User: I'm starting with a 63-residue minibinder and want to learn what improves it against its target, a bacterial CobQ/CobB/MinD/ParA nucleotide binding domain-containing protein.
Target sequence: MAYVIALAGKGGTGKTSIAALTVKYLMEKKKKPVLAVDADSNSCLNDALGVNVHATIGQLREESLQTIRSGADRPGGMSMEQLFDYQVQQSVVEAKGFDLMVMGRPEGPGCYCAANNIIRKYTDKLSETYSYVVIDNEAGMEHLSRRTTHKVDLLLIVSDPTVRGVRTAKRIDGLVKELELDVAKHALIINRVSGGEGEELRKLAEEMGITVAGLVPQDHQIFEYDLQGKGIVELPADSIAVTALYGILNSFSIG
Starting binder: MTEEEKERIERELSELAKKHGVTRQYEFLRRTLYKEAGDPSPETFKRILYILGHFIEDVVKRR

The predicted pose of the binder on its target:
């Protein structure tokens, strides 16, 4: 079975950066097949990973509806199930050390249900191909809520270094029970810490009953790489964000 | 189609997939199509090869 790491958090927390650096960790430390999944339509996980996306699953499905309306036959007479598999593979980007899949933005009623069906149908197939799956989720975690057969081994909730950020993270943490998610472990990362506020926020989170996995300092190199259009998977080993996150990830028994 | 022709076409498609950086996506689709077909008739075999070739063309065109 693939080891599944899910990330969740509000926009502006640096969640996507943490997701990309988690992929970096797995490709460097585990050296086994890794799939990155962009399940947050507002994130640019591909930019953080340094790869170009040519199609999203949502885009390909919308285009198929237009083709069906025009009366054109599917290539090779594919069934709808075969077309689905074909489109999922069209959306995958092969990169050095990992693959990336982007769900894309829902374009109408039922796109949410289609995404859940992809995750449910592909759980076993993904496990045959990849040893690790990293899912970058929006804060509501709807892509995880539909009783998939593949459980989440580690859920990392990402917060900015503010009281409001920690309170939001507590609400996200509460969704594990509300959505009846099958999550083995879940913990908080307080991101972009610049001073002593990190330890105060850790205490606050622990008083609220949240397990804190650790703190990740604000790292100016992430900003510099973004300006240069470089993926942060290429950050040097001495990056303070890389060093801190790797320390956090090492503390888990990632299998 | 002969077994030799099948093997040649599959090698050519696999080499094209590697050339265009879609090796894993191609192999995933190939395994899925053959698994669903089981023991395919010659007609079904040609259809699978057509789908696989079209897949590579679609990926290349969109880039």
């Amino acid at each position: 079975m693939a080891y599944v790491i899910a990330l969740a958090g509000k926009g502006g927390t640096g969640k996507t950066s943490i997701a990309a650096l988690t992929v970096k960790y797995l490709m460097e430390k585990k050296k086994k097949p890794v799939l990155a999944v962009d399940a947050d339509s507002n994130s640019c996980l591909n930019d953080a990973l340094g790869v170009n996306v040519h199609a999203t699953i949502g885009q390909l499905r919308e285009e198929s509806l237009q083709t069906i309306r025009s009366g054109a036959d599917r290539p090779g007479g594919m069934s709808m199930e075969q077309l689905f598999d074909y489109q999922v593979q069209q959306s995958v980007v092969e990169a050095k050390g990992f693959d990336l899949m982007v769900m894309g933005r829902p374009e109408g009623p039922g796109c949410y249900c289609a995404a859940n069906n992809i995750i449910r149908k592909y759980t076993d197939k993904l496990s045959e191909t990849y040893s690790y799956v990293v899912i970058d989720n929006e804060a509501g975690m709807e892509h995880l809520s539909r009783r998939t057969t593949h459980k989440v081994d580690l859920l990392l909730i990402v917060s900015d270094p503010t009281v409001r950020g920690v309170r939001t993270a507590k609400r996200i943490d509460g969704l594990v029970k509300e959505l009846e998610l099958d999550v083995a472990k879940h913990a908080l990362i307080i991101n972009r810490v610049s001073g002593g506020e990190g330890e105060e926020l850790r205490k606050l989170a622990e008083e609220m009953g949240i397990t804190v996995a650790g703190l990740v300092p604000q790292d100016h190199q992430i900003f510099e790489y973004d300006l240069q259009g470089k993926g942060i998977v290429e950050l040097p080993a001495d990056s303070i964000a890389v060093t801190a996150l790797y320390g956090i990830l090492n503390s888990f028994s990632i299998g | 189609m002969t077994e030799e022709e099948k093997e040649r076409i599959e090698r050519e498609l696999s080499e094209l997939a590697k050339k265009h950086g879609v090796t894993r996506q191609y192999e995933f689709l190939r395994r899925t199509l053959y698994k669903e077909a089981g023991d395919p008739s010659p007609e079904t075999f040609k259809r699978i090869l057509y789908i696989l070739g079209h897949f590579i063309e679609d990926v290349v065109k969109r880039r």
How does the binder sit?

Expert: It uses two helices. On helix 2, binder Arg24 pairs with the target's Glu94 and Asp99, while Phe28, Leu29 and Leu33 lie along the target helix containing Gln82, Tyr86 and Gln89. On helix 3, Ile51 and Phe55 share Tyr86, Tyr50 meets the loop at Pro75 and Gly76, and Arg62 pairs with Glu63. The structures are modelled, and every effect on binding described here comes from a computed interface score, not an experiment. Whether any version really binds is unknown.

User: What happens with R47A and I51L together on helix 3?

Expert: This double mutant is a far poorer predicted binder, so the start remains the running best. Arg47 hydrogen-bonds to the backbone of the target's Gly76, and Ile51 packs against Gly76, Met78 and Tyr86. The model finds no reliable pose for the mutant, so its new contacts are unknown. Alanine cannot replace arginine's side-chain hydrogen bond, which may contribute, but the two mutations are not separated.

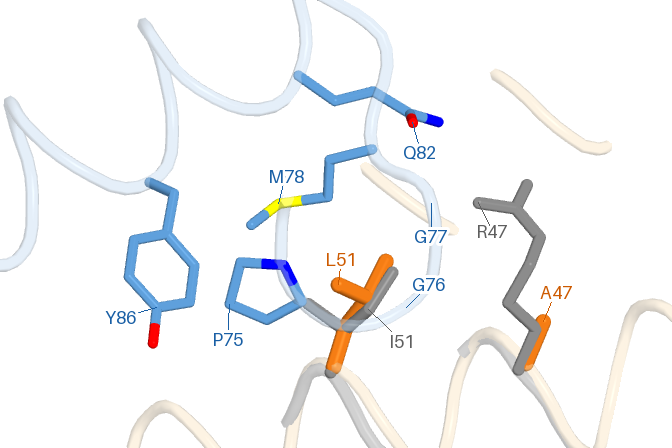
Close-up of R47A and I51L laid onto the earlier pose, old side chains gray, new ones orange, and target residues including Gly76, Met78 and Tyr86 blue. The close-ups each come from a single predicted structure, whose polar contacts are dashed; the text counts only contacts that most of the models share.

User: And F28N, in the middle of helix 2?

Expert: Predicted binding is stronger, and F28N is carried forward. Phe28 packs on the target's Gln89, Tyr122 and Lys125; Asn28 keeps only Gln89. Losing contacts yet ranking better suggests that a smaller, polar side chain suits these largely polar surroundings. Neighbors shift too: Gln25 now hydrogen-bonds to the backbone of Gln89, though Arg24 loses its salt bridge with Glu94.

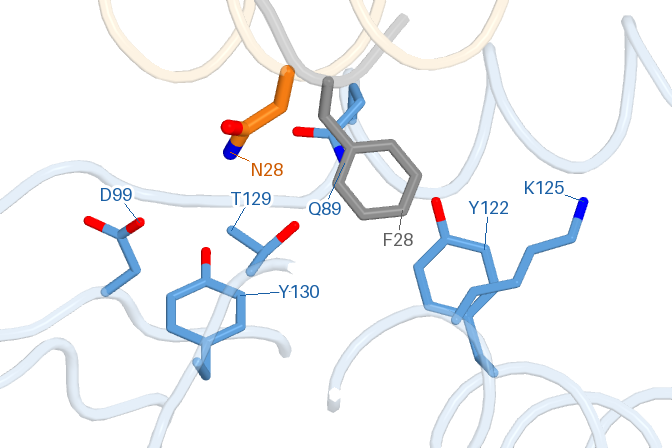
Close-up of F28N, with the target's Gln89, Tyr122 and Lys125 among the residues drawn.

User: With Asn28 in place, what about G21P, in the loop before helix 2, plus V59I on helix 3?

Expert: The pair is predicted to be strongly deleterious and is dropped. Gly21 only grazes the target's Glu94, and Val59 packs on Gln90. No dependable pose emerges for the mutant. Proline restricts the backbone, which could matter at Gly21, but the contacts cannot show which mutation does the harm.

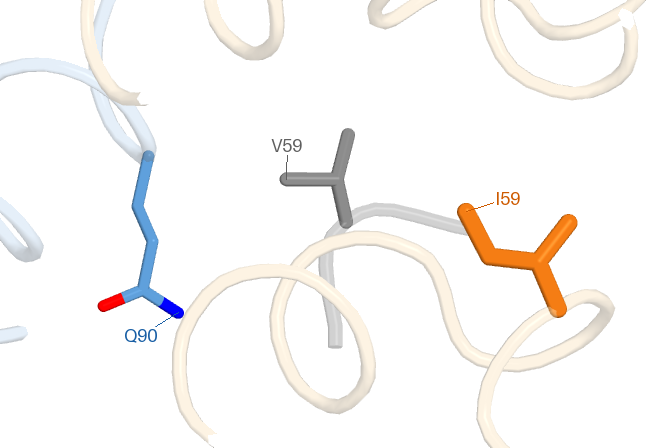
Close-up of V59I laid onto the earlier pose, with the target's Gln90 drawn.

User: Suppose positions 47 and 51 change differently: R47V and I51R?

Expert: That mutant ranks far worse than the running best, which stands. Arg47 now touches Gly76 only lightly, while Ile51 packs on the target's Met78 and Tyr86. The modelled complex is again unreliable. A plausible reason is that I51R puts a long, charged side chain where a compact, greasy one sat, although R47V may share the blame.

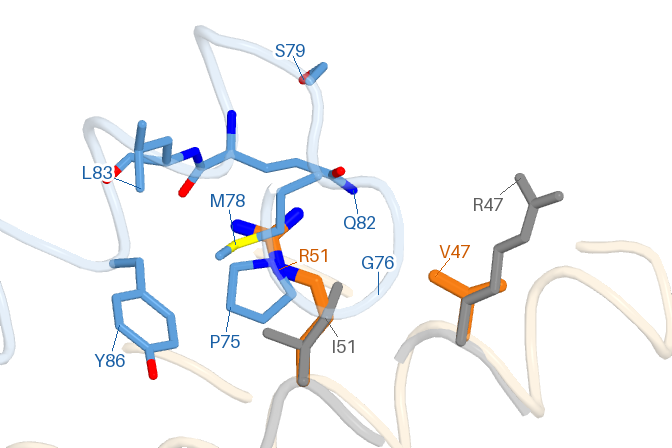
Close-up of R47V and I51R laid onto the earlier pose, with the target's Gly76, Met78 and Tyr86 among the residues drawn.

User: Glu36 on helix 2 sits near acidic residues. What does E36Y do?

Expert: Alone, it is predicted to be severely damaging, so Glu36 stays. Glu36 is close to the like-charged Glu81 and Asp85 of the target but also forms a salt bridge with Lys125. Tyrosine removes the repulsion and the salt bridge together, and its bulk may be hard to fit. The mutant has no trustworthy pose to check that against.

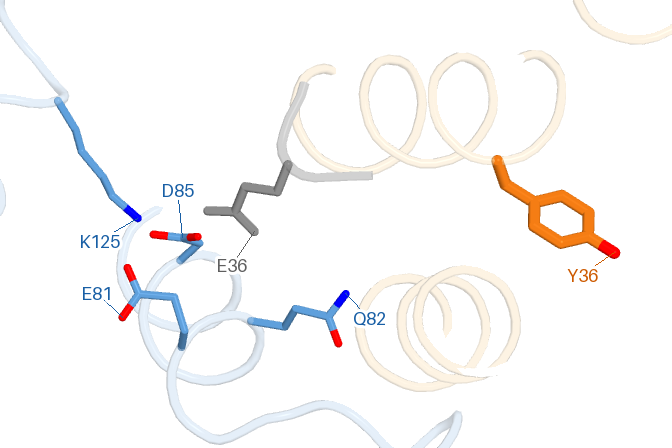
Close-up of E36Y laid onto the earlier pose, with the target's Glu81, Gln82, Asp85 and Lys125 drawn.

User: Then E36L, combined with R31V earlier on the same helix?

Expert: Predicted binding is much weaker, and neither mutation is kept. Arg31 makes only slight contact with the target's Thr129, whereas Glu36 has the mixed charged setting just described. Leucine cannot form a salt bridge or a side-chain hydrogen bond there, a likely handicap. The model reaches no convincing pose, and R31V's share is unknown.

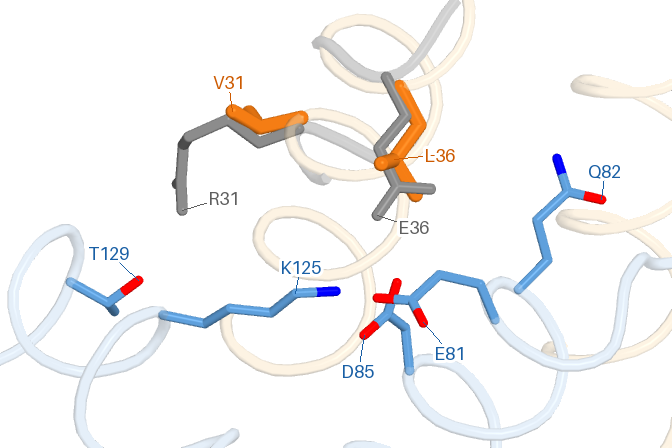
Close-up of R31V and E36L laid onto the earlier pose, with the target's Glu81, Asp85, Lys125 and Thr129 among the residues drawn.

User: What about Y50Q and R62Y, both on helix 3?

Expert: The double mutant is a poorer predicted binder, so it is set aside. Tyr50 packs on the target's Pro75 and Gly76; Gln50 holds no steady contact. Arg62 packs on His54 and Ala55 and pairs with Glu63; Tyr62 retains Ala55 and a hydrogen bond to Glu63, but no salt bridge. Losing the aromatic contact and the charge pair plausibly outweighs small gains elsewhere, including Arg47 bonding to the backbone of Gly77.

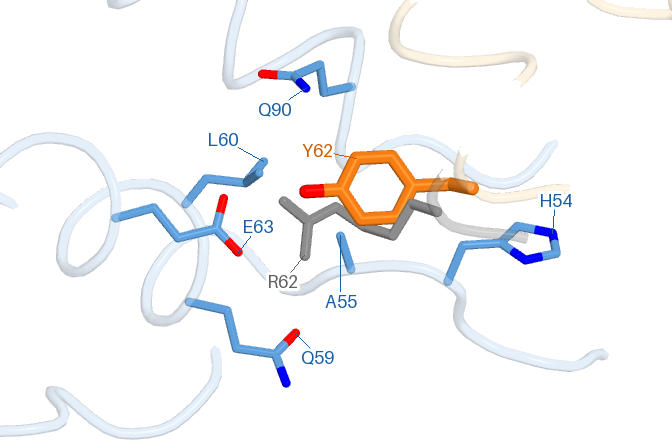
Close-up of R62Y, with the target's His54, Ala55 and Glu63 among the residues drawn.

User: Could L29D and F55K work around Tyr86?

Expert: They rank far worse together, leaving the running best unchanged. Leu29 packs on the target's Asp85, Tyr86 and Gln89, and Phe55 on Tyr86, Gln89 and Gln90. Both mutations put charge in place of greasy side chains, and aspartate also brings like charge near Asp85. That probably disfavors this surface, though no credible pose is available and the effects are not separated.

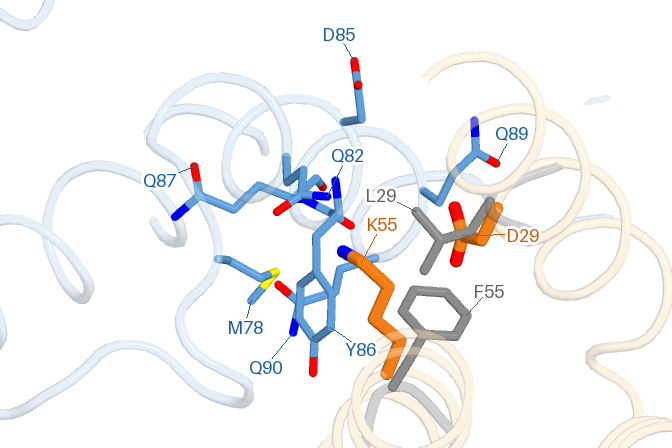
Close-up of L29D and F55K laid onto the earlier pose, with the target's Asp85, Tyr86, Gln89 and Gln90 among the residues drawn.

User: Next, V22I at the start of helix 2 with E36Q?

Expert: This pair is predicted to be beneficial, and both mutations join F28N in the running best. Residue 22 brushes the target's Glu94 before and after. Gln36 gives up the salt bridge with Lys125 but hydrogen-bonds to Asp85. A neutral, polar side chain may suit this acidic patch better than glutamate, tyrosine or leucine. Arg24 also regains its salt bridge with Glu94, and V22I's own contribution is unresolved.

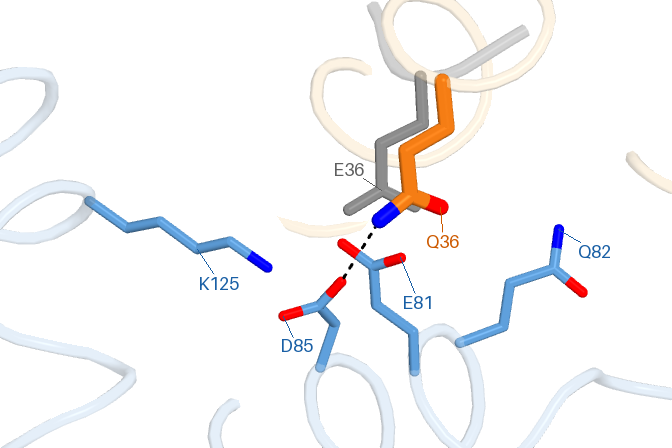
Close-up of E36Q, with the target's Glu81, Gln82, Asp85 and Lys125 drawn.

User: From there, how about Q25R with N28F, which restores the original Phe28?

Expert: Predicted binding is weaker, so Gln25 and Asn28 remain. Arg25 keeps its bonds to the backbone of the target's Gln89 and Val92 and adds Gln90; Phe28 packs on Gln89, Lys125 and Thr129. More contacts do not bring a better rank. The result is consistent with asparagine suiting position 28, but Q25R could also be responsible.

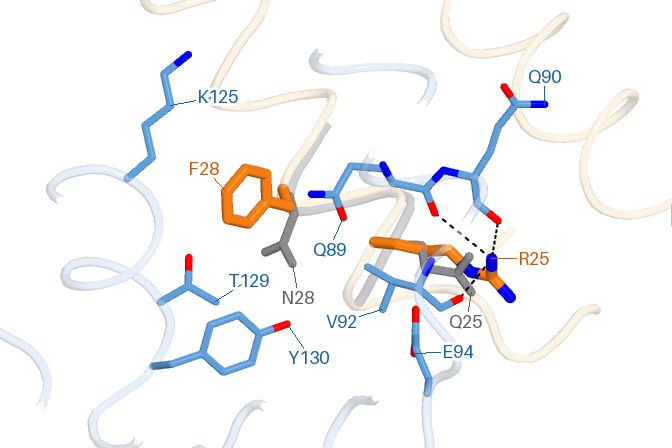
Close-up of Q25R and N28F, with the target's Gln89, Gln90, Val92 and Lys125 among the residues drawn.

User: What if the tail loses its charges, through R62S and R63S?

Expert: The mutant ranks worse, and both arginines stay. Arg62 packs on the target's His54 and Ala55 and pairs with Glu63, while Arg63 packs on His54. Ser62 has only a backbone hydrogen bond to His54, and Ser63 hardly reaches it. Serine is too short and uncharged to replace those contacts, which likely explains the drop.

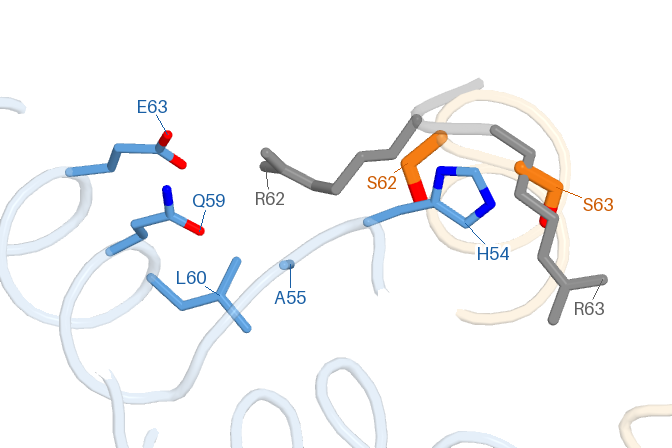
Close-up of R62S and R63S, with the target's His54, Ala55 and Glu63 among the residues drawn.

User: And L29Q with I51A, on either side of Tyr86?

Expert: It is a far poorer predicted binder and is rejected. Gln29 keeps the target's Tyr86 but loses Asp85 and Gln89; Ala51 has no steady contact, where Ile51 packs on Met78 and Tyr86. Leu33, Tyr50 and Phe55 lose contacts as well. Less greasy surface around Tyr86 is the probable cause, without a verdict on either mutation alone.

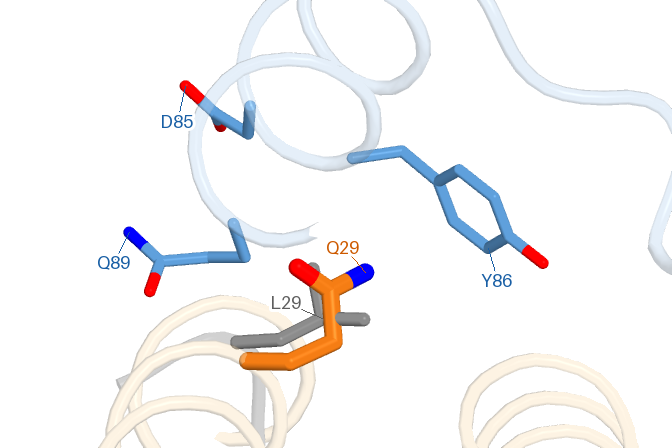
Close-up of L29Q, with the target's Asp85, Tyr86 and Gln89 drawn.

User: Does V59L alone help?

Expert: No, it is predicted to be deleterious, and Val59 is retained. Both valine and leucine pack on the target's Gln90. The losses lie elsewhere: Thr23's backbone bond to Glu94 and Arg62's packing on His54 and Ala55. Leucine's larger size may disturb the fit, but the contacts do not establish how.

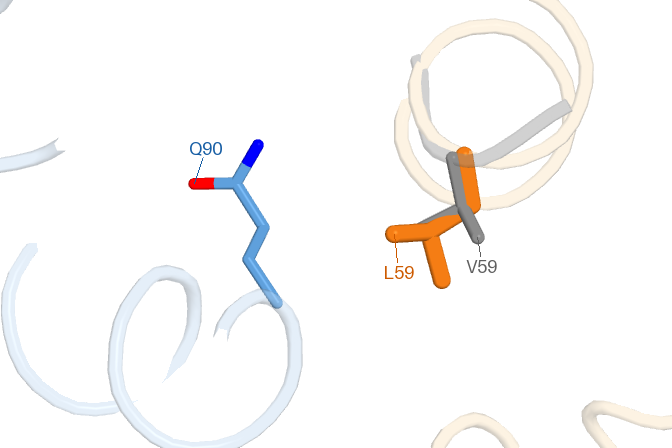
Close-up of V59L, with the target's Gln90 drawn.

User: What does R24D do near the target's acidic strand?

Expert: This single mutation is predicted to be highly damaging, so Arg24 stays. Arg24 forms salt bridges with the target's Glu94 and Asp99 and bonds to the backbone of Ala95. Aspartate reverses the charge beside two acids, so repulsion probably replaces attraction. The mutant yields no pose worth interpreting.

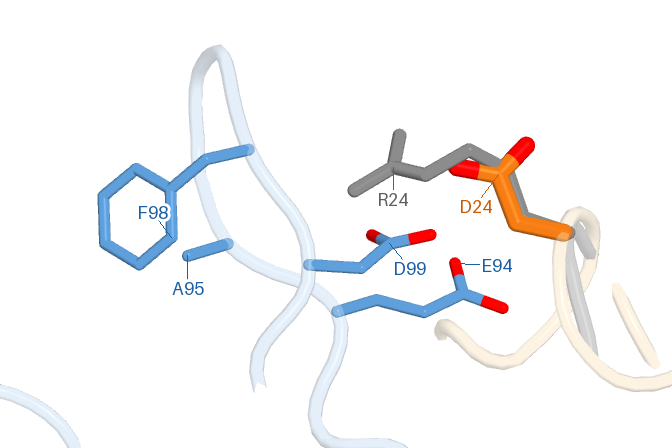
Close-up of R24D laid onto the earlier pose, with the target's Glu94, Ala95, Phe98 and Asp99 drawn.

User: How about G21F and T32F?

Expert: Together they rank worse, and the running best holds. Residue 21 still only skims the target's Glu94. Thr32 packs on Asp85, and Phe32 adds Tyr122 and Lys125. The extra contacts do not explain the loss, nor can it be assigned to one mutation.

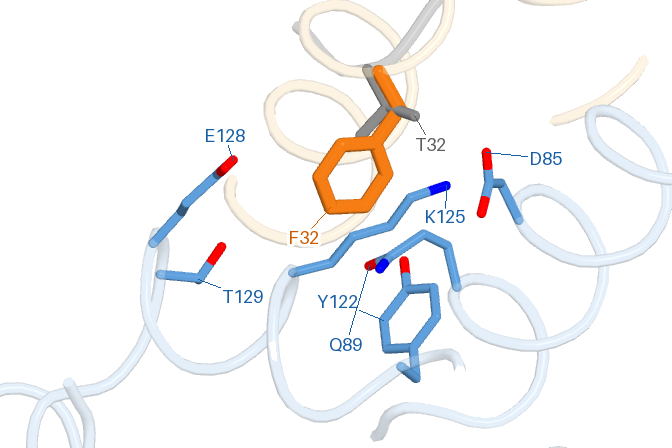
Close-up of T32F, with the target's Asp85, Tyr122 and Lys125 among the residues drawn.

User: What about swapping the shapes around Tyr86, with I51F and F55I?

Expert: The swap is predicted to be strongly deleterious and goes no further. Ile51 packs on the target's Met78 and Tyr86, and Phe55 on Tyr86, Gln89 and Gln90. Both sites stay greasy, so greasiness alone seems insufficient; size and shape probably matter too. The model gives no firm pose, and the two effects remain entangled.

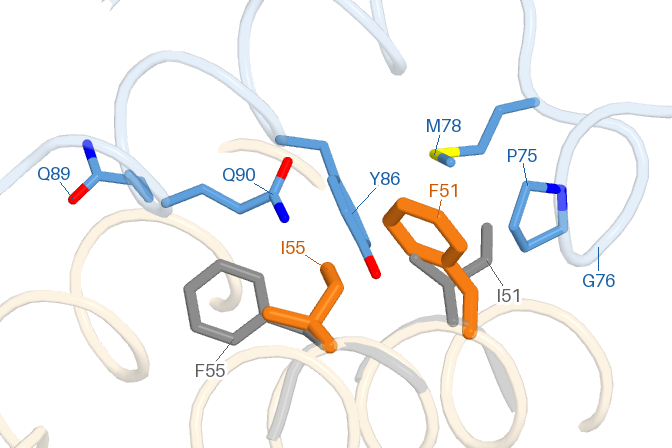
Close-up of I51F and F55I laid onto the earlier pose, with the target's Met78, Tyr86, Gln89 and Gln90 among the residues drawn.

User: And polar choices at the earlier pair of sites, G21H and T32N?

Expert: Predicted binding is weaker, so Gly21 and Thr32 remain. His21 still only grazes the target's Glu94. Asn32 makes faint contact with Asp85 and Lys125, giving up threonine's packing on Asp85. That loss may contribute, but G21H is not excluded.

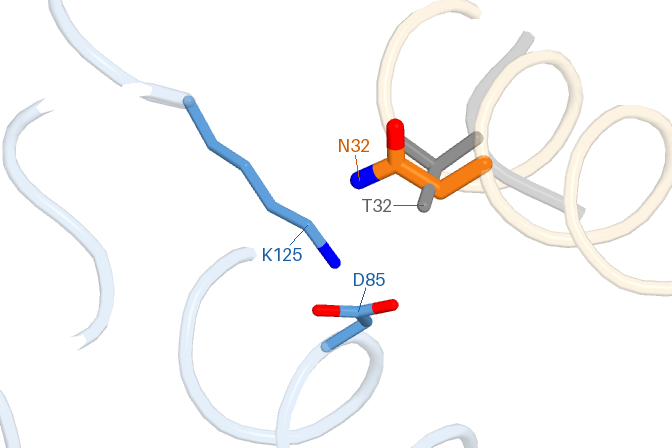
Close-up of T32N, with the target's Asp85 and Lys125 drawn.

User: What about Q25P on helix 2 with F55W on helix 3?

Expert: This mutant is a better predicted binder and becomes the running best. Pro25 loses Gln25's hydrogen bonds but packs on the target's Gln89, Val92 and Glu94. Trp55 keeps Phe55's packing on Tyr86, Gln89 and Gln90, and its side chain bonds to the backbone of Tyr86. A larger aromatic that can also hydrogen-bond plausibly helps, but the gain belongs to the pair.

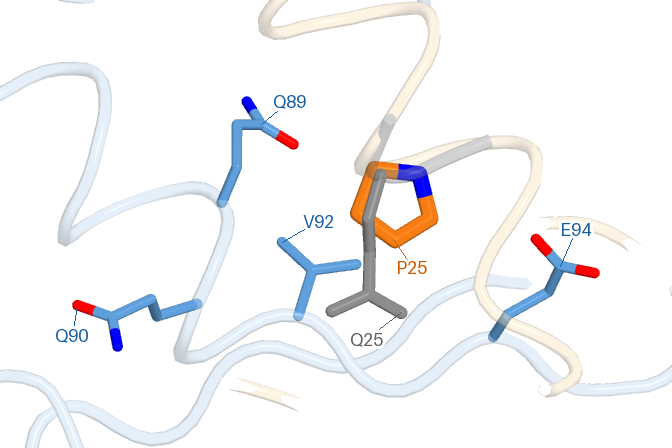
Close-up of Q25P, with the target's Gln89, Gln90, Val92 and Glu94 drawn.

User: Which design is best overall, then?

Expert: It is this last one, carrying V22I, Q25P, F28N, E36Q and F55W. It ranks far better than the start, with a confident predicted interface.
Final binder: MTEEEKERIERELSELAKKHGITRPYENLRRTLYKQAGDPSPETFKRILYILGHWIEDVVKRR

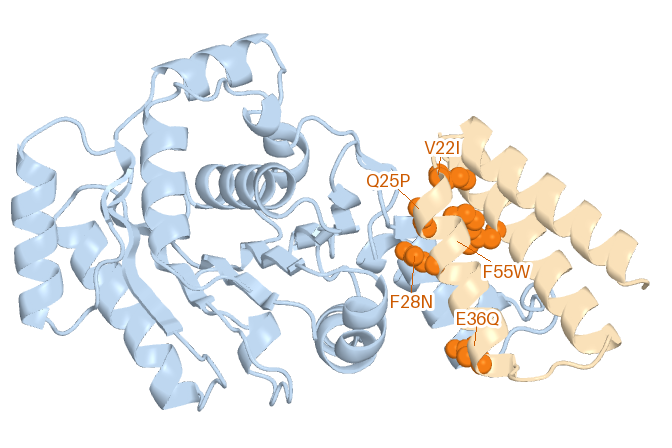
The whole final complex, target pale blue and binder pale orange, with the changed side chains as orange spheres.

User: What does this target want from a binder?

Expert: The predictions favor a greasy, well-fitted center around the target's Tyr86, with polar or charged partners around it. Leucine at 29 and isoleucine at 51 are the best choices seen, though their replacements were always tested in pairs. Position 55 favors a large aromatic, with tryptophan promising but tied to Q25P. Val59 is best left alone: leucine there is unfavorable by itself.

At the edges, keep Arg24 facing Glu94 and Asp99; reversing its charge is clearly disfavored. Arg62, and probably Arg63, suit the area around His54 and Glu63, and Tyr50 probably helps at Pro75 and Gly76. Asparagine is favored over phenylalanine at 28, and glutamine looks suitable at 36, where tyrosine fails alone. Avoid charge in the greasy center, and don't assume that more contacts mean stronger predicted binding: the phenylalanines tried at 28 and 32 add contacts in mutants that rank worse.